# Shaping a nanobody against an NlpC/P60 domain

The starting design is a nanobody that sets its three CDR loops against an NlpC/P60 domain-containing protein from Sphingomonadales. Structures and the effects of replacements are all computed predictions, not measurements.

Target: MNADLAAAALNLIGTPFRLHGRDPARGLDCVGLVAEAMRRAGFHPVPPGGYGLRALSVDALVPHAEASGLAPVPDDGDVVLARVSPVQAHLLVAAPDGFVHAHAGLGRVTFLPGPLPWPVAREWRVLSERP

Starting nanobody: QVQLVESGGGSAQPGGSLRLSCAVSGSGFYVLSAGWFRQAPGKQRELVARIKSVGDPTNYADSVKGRFTISRDNGWNTVYLQSNSLKPEDSAVYYCNVNVFSRELNALVDYWGQGTQVTVSS

Predicted starting complex, target first:
Amino acid sequence: MNADLAAAALNLIGTPFRLHGRDPARGLDCVGLVAEAMRRAGFHPVPPGGYGLRALSVDALVPHAEASGLAPVPDDGDVVLARVSPVQAHLLVAAPDGFVHAHAGLGRVTFLPGPLPWPVAREWRVLSERP
Amino acid sequence: QVQLVESGGGSAQPGGSLRLSCAVSGSGFYVLSAGWFRQAPGKQRELVARIKSVGDPTNYADSVKGRFTISRDNGWNTVYLQSNSLKPEDSAVYYCNVNVFSRELNALVDYWGQGTQVTVSS
């Protein structure tokens, strides 16, 4: 868990949900949440575009995660991709005692107490920008 | 929940210094930022200084830049305002504020202290 990324994500709780949302004043989806939290924590994300609600695939996300400076890890990632169903993936930001995520059903960014209720497909760690 | 207790106020001579402290207690929350505000009689409450956990760590009102320093300990148990080169116009009630994520409420919440008086004589 990266403390700055987690704190940035926690600051976004209550933001409205919006598919393809990238502006916290108007709403965020799960990709938008990760991108905005990374930007606030001093990283330079390159989020994907052109996806549908159920079409966020692992293969489509991996190149963008790498371009955003996320390094893959086997566990304890700062950013987690979970399989909500066979056709639906979900991005979350690790925080103390749980995760922050954009909840389409609730219509907002919210905190999910851990552990995750879904299988993990991929995890990444943010790379330090300072020597 | 969260409880805030300010201390360190009192009287000072012009050019003097005071160190304000805000003790932060309670459980089930994460502090995301803390700040000091002040209110003089007949005036609106104004931001003096703020420190954030992420991004730009400090922000100051123009009237106090170079004279006041906000800081905190690693655990956010105490937030400080070192107030140097005090002027009579700095006389006000100073309030501590923290913005937290509350696990119980699953929401961002602001908490305020009771205030501590700073009086700079002329």

Numbering is sequential along each chain. The binder's Tyr30 and Leu32 (CDR1) and Val54 (CDR2) cover the target helix spanning Asp4 to Asn11. In CDR3, Phe101, Arg103, Asn106 and Leu108 reach from that helix to the target's Asp97 loop and Thr110–Phe111 strand. Each round changes the template, the best design so far, and is compared with it.

## Round 1: Tyr30→Glu, Asn106→Arg, Leu108→Val

Tyr30 rests on target Leu10 and Pro96, Asn106 hydrogen-bonds to the target strand, and Leu108 meets target Asn11. Introduced together, these replacements severely impair predicted binding. No reliable pose emerges, and their effects cannot be separated.

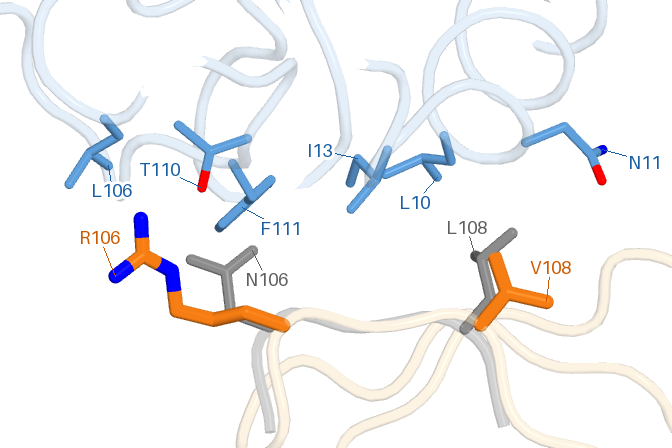
Asn106→Arg and Leu108→Val overlaid on the template's pose near target Asn11 and Phe111, with old side chains gray, new ones orange and target residues blue. These views use one predicted model apiece and draw its polar contacts as dashes; the text counts only contacts that most of the models share.

## Round 2: Leu32→Phe, Val54→Leu, Asn106→Phe

Leu32 lies against target Ala7, Leu10 and Asn11, Val54 against target Asp4, Ala7 and Ala8, and Asn106 along the strand. Carrying these replacements, the binder is predicted to bind far worse. Its placement becomes uncertain, perhaps because larger side chains crowd the helix or because the strand's hydrogen bonds cannot form.

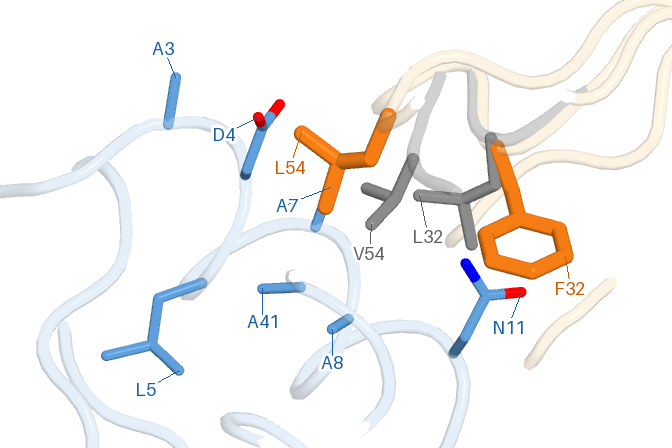
Val54→Leu and Leu32→Phe overlaid on the template's pose near target Asp4, Ala7 and Asn11.

## Round 3: Tyr30→Phe

Tyr30 packs against target Leu10 and Pro96. In this variant, the binder's modelled hold is weaker. Phe30 keeps both partners and adds target Ala7, so the contacts do not explain the cost of removing the hydroxyl.

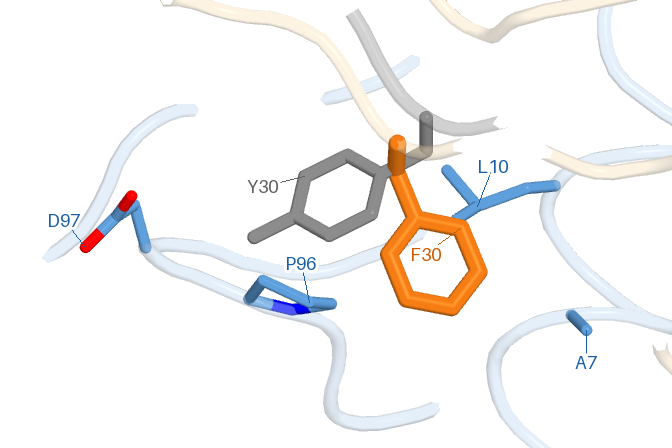
Tyr30→Phe beside target Ala7, Leu10, Pro96 and Asp97.

## Round 4: Leu32→Gly, Ser53→Lys, Gly55→Asp

Leu32 covers the target helix, Ser53 grazes target Asp4 and Ala7, and Gly55 has no consistent partner. These replacements greatly impair predicted binding. The pose is unresolved. Glycine may leave a cavity against the helix, though either new charge could also contribute.

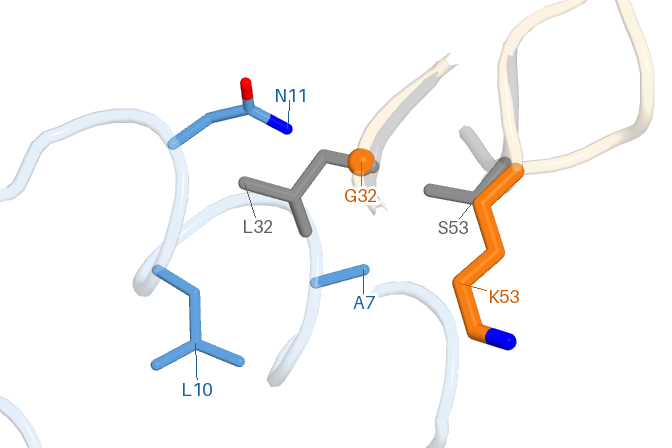
Leu32→Gly and Ser53→Lys overlaid on the template's pose near target Ala7, Leu10 and Asn11.

## Round 5: Gly55→Asn, Arg103→Tyr, Leu108→Asn

Gly55 makes no lasting contact, Arg103 forms a salt bridge with target Asp97, and Leu108 touches target Asn11. With these replacements, the binder is expected to bind worse than the template.

Asn55 only brushes target Asp4 and the Arg40–Gly42 stretch. Tyr103 packs on target Phe111 and hydrogen-bonds to the backbone of target Pro96, while Asn108 bonds to that of target Leu10. Binder Asn106 loses its hydrogen bond to target Thr110, which may outweigh these gains.

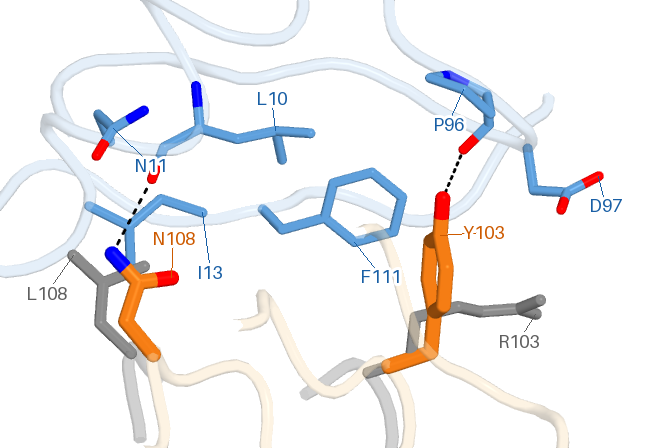
Arg103→Tyr and Leu108→Asn with target Leu10, Pro96, Asp97 and Phe111.

## Round 6: Leu32→Asn

Leu32 sits on target Ala7, Leu10 and Asn11. The variant's predicted hold is much weaker. No dependable pose remains. Asparagine is close to leucine in size, so the loss of hydrophobic character is a likely cause.

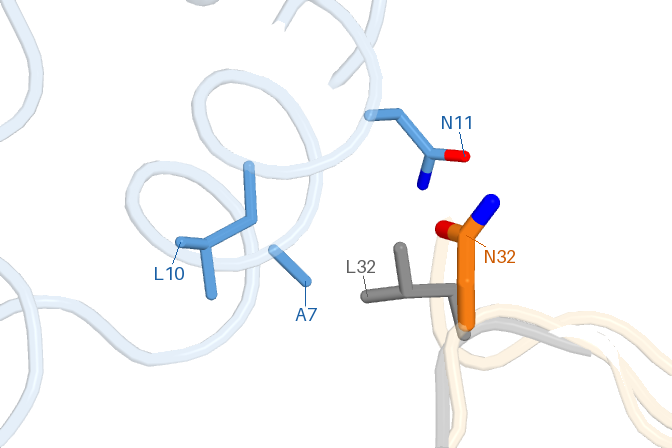
Leu32→Asn overlaid on the template's pose near target Ala7, Leu10 and Asn11.

## Round 7: Leu32→Glu

The same leucine, on the same helical patch, now becomes an acid. This sharply impairs computed binding. The binder has no clear placement, probably because burying a carboxylate against target Ala7 and Leu10 is costly.

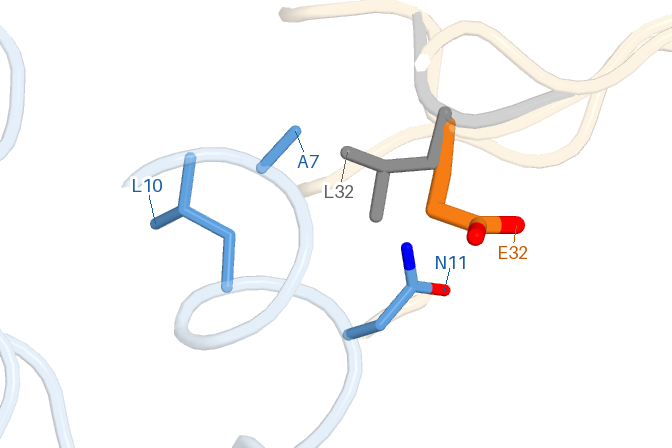
Leu32→Glu overlaid on the template's pose near target Ala7, Leu10 and Asn11.

## Round 8: Val31→Ile, Asp56→Gly, Ser102→Asp

None of these binder residues consistently touches the target. Carrying the replacements, the binder is predicted to bind far worse. The pose becomes unreliable, which direct contacts cannot explain. Altered loop shape is one possibility.

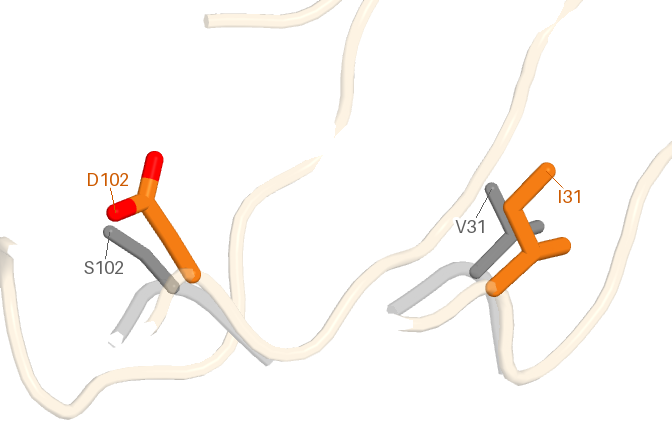
Val31→Ile and Ser102→Asp, with no target residue close enough to draw.

## Round 9: Asn99→Leu, Phe101→Gln, Ala107→Ile

Phe101 nestles among target Leu10, Ile13 and Phe111, while Asn99 and Ala107 skim target Asn11 and Ile13, respectively. The variant's modelled hold is much weaker. No convincing pose forms. Glutamine plausibly suits this nonpolar cluster poorly, but its effect is not isolated.

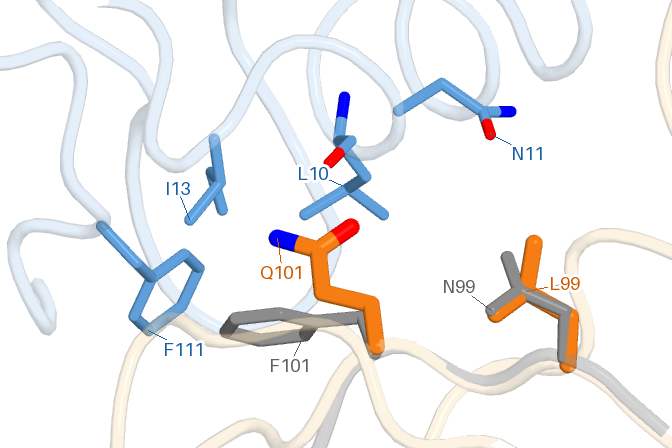
Phe101→Gln and Asn99→Leu overlaid on the template's pose near target Leu10, Asn11, Ile13 and Phe111.

## Round 10: Tyr30→Met, Phe101→Tyr, Leu108→Ala

Tyr30 and Phe101 both lean on target Leu10, and Leu108 on target Asn11. Together, the replacements strongly impair predicted binding. Placement is uncertain. A hydroxyl in the nonpolar cluster could be responsible, as could reduced packing at the other two positions.

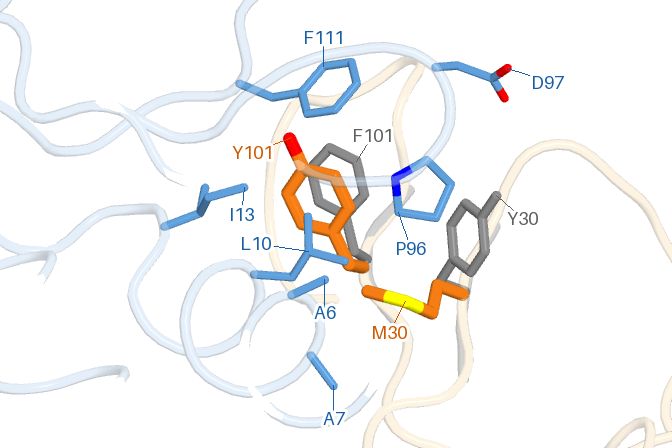
Phe101→Tyr and Tyr30→Met overlaid on the template's pose near target Leu10, Ile13, Pro96 and Phe111.

## Round 11: Pro57→Ala

Pro57, in CDR2, has no regular contact with the target. Carrying alanine, the binder is predicted to bind better, and it becomes the template. Ala57 also stays clear, but the backbone of binder Gly55 gains a hydrogen bond to target Asp4. Removing proline's constraint may let the loop settle against the helix.

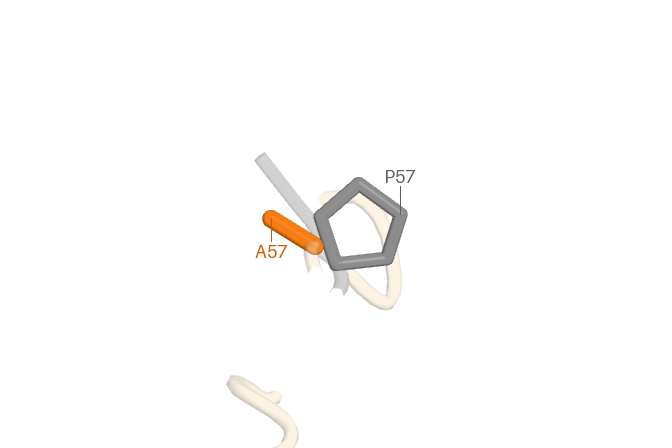
Pro57→Ala, with no target residue close enough to draw.

## Round 12: Tyr30→Met, Ser53→Asn, Arg103→Lys

In this template, Tyr30 packs on target Pro96 and hydrogen-bonds to target Asp97, Arg103's salt-bridge partner. Ser53 grazes the helix. The variant's computed hold is far weaker.

Met30 contacts target Ala7, Leu10 and Pro96, Asn53 meets target Ala7, and Lys103 keeps the salt bridge. Losing the tyrosine's hydrogen bond and arginine's packing may matter, but neither is tested alone here.

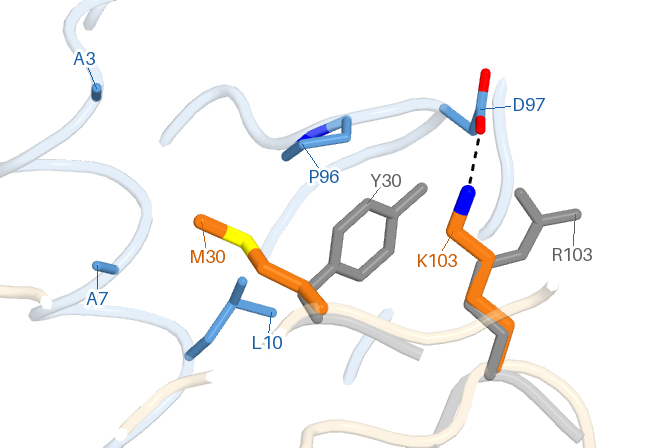
Tyr30→Met and Arg103→Lys with target Ala7, Leu10, Pro96 and Asp97.

## Round 13: Arg103→Tyr

Arg103 packs and pairs with target Asp97. Introduced alone, tyrosine improves predicted binding and joins the template.

Tyr103 hydrogen-bonds to the backbone of target Pro96 and packs on target Phe111. Binder Tyr30 trades its bond to target Asp97 for packing on target Ala7 and Leu10. Aromatic packing with a backbone hydrogen bond appears to be worth more than the salt bridge. The loss in round 5 may therefore reflect the accompanying replacements or the earlier template.

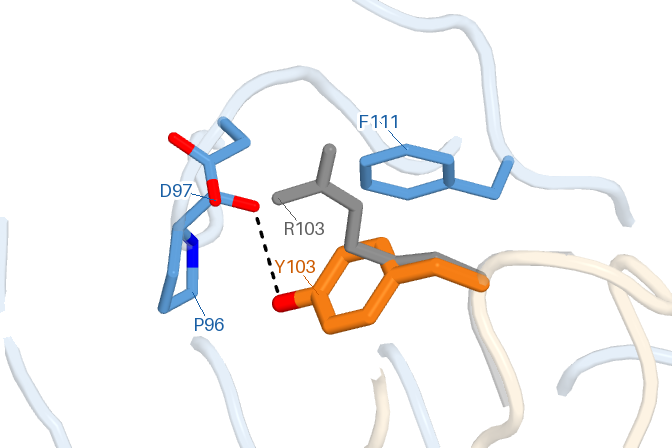
Arg103→Tyr beside target Pro96, Asp97 and Phe111.

## Round 14: Gly55→Leu, Glu104→Ala, Leu108→Asn

Gly55 bonds through its backbone to target Asp4, Glu104 has no steady partner, and Leu108 rests on target Asn11. With these replacements, the binder is expected to bind better, and all three carry forward.

Leu55 keeps the backbone bond and packs on target Asp4 and Ala41. Asn108 hydrogen-bonds to the backbone of target Leu10, while Ala104 stays clear. The gains seem to offset binder Leu32 losing target Ala7 and binder Val54 losing target Asp4, though no single replacement can take the credit.

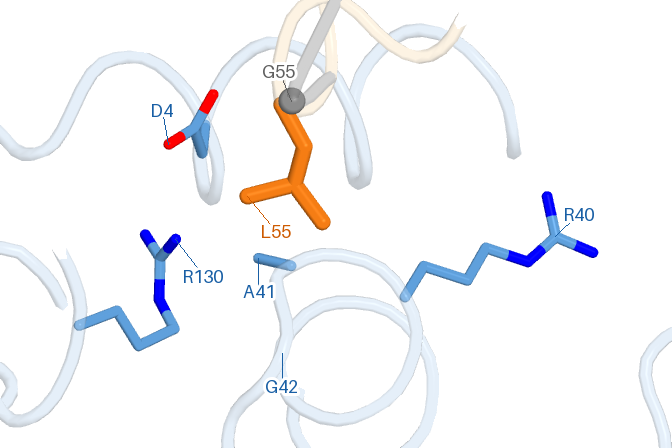
Gly55→Leu near target Asp4, Arg40, Ala41 and Gly42.

## Round 15: Lys52→Glu, Asp56→Gly, Asn99→Lys

None of these residues has a lasting target contact in the template. The variant's modelled hold is stronger, making it the new template. Only Lys99 reaches the target, just grazing its Asn11, so contacts leave the gain unexplained. Asp56→Gly, also present in round 8, is evidently tolerable in this setting.

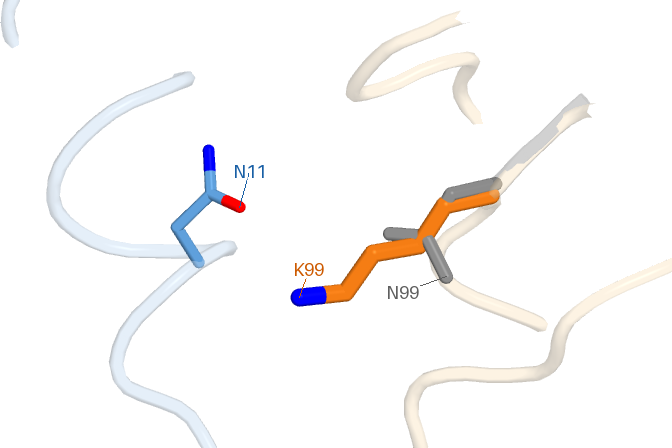
Asn99→Lys near target Asn11.

## Round 16: Asn106→Arg

Asn106 hydrogen-bonds to target Thr110 and the backbone of target Phe111, and also packs on that phenylalanine. Arginine severely impairs predicted binding, so the template stays. No reliable pose remains. A short amide probably fits the strand in a way that neither arginine nor round 2's phenylalanine can copy.

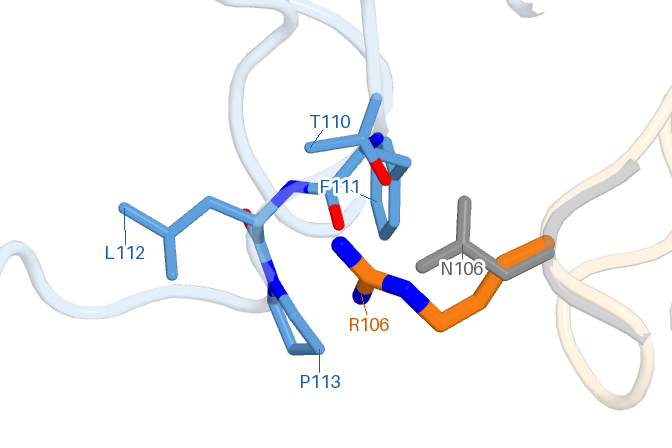
Asn106→Arg overlaid on the template's pose near target Thr110 and Phe111.

## The final design

The best design comes from round 15, with a confidently modelled interface and far better predicted binding than the start. It carries Lys52→Glu, Gly55→Leu, Asp56→Gly, Pro57→Ala, Asn99→Lys, Arg103→Tyr, Glu104→Ala and Leu108→Asn.

Final nanobody: QVQLVESGGGSAQPGGSLRLSCAVSGSGFYVLSAGWFRQAPGKQRELVARIESVLGATNYADSVKGRFTISRDNGWNTVYLQSNSLKPEDSAVYYCNVKVFSYALNANVDYWGQGTQVTVSS

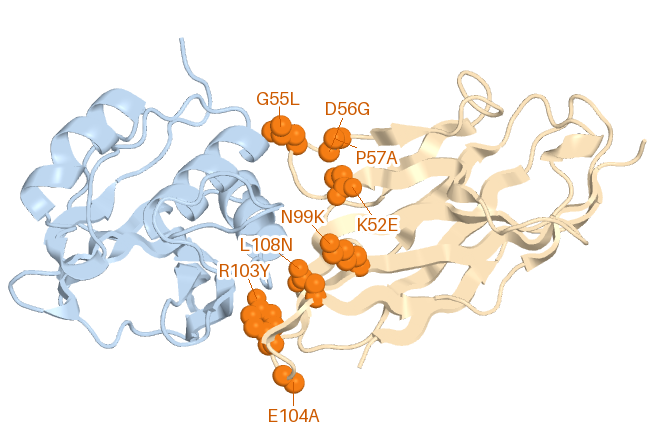
The final complex, with the target pale blue, the binder pale orange and side chains that differ from the start as orange spheres.

## What this target wants

The predictions favor hydrophobic cover around target Leu10, supplied by binder Tyr30, Leu32 and Phe101, with Val54 and Leu55 extending it along the helix and toward target Ala41. Around this core they favor neutral hydrogen-bonding side chains: binder Asn106 at the target strand, Tyr103 at the backbone of target Pro96, and Asn108 at that of target Leu10. Alanine is preferred to proline at binder position 57, apparently helping CDR2 reach target Asp4. Support for Val54, Leu55, Phe101 and Asn108 is less direct, since these positions change only in combinations.

In the binder, the predictions argue against polar or charged residues at 32, arginine at 106, and giving up the tyrosine at 30. A salt bridge to target Asp97 appears dispensable, while loop residues that never touch the target can still matter greatly.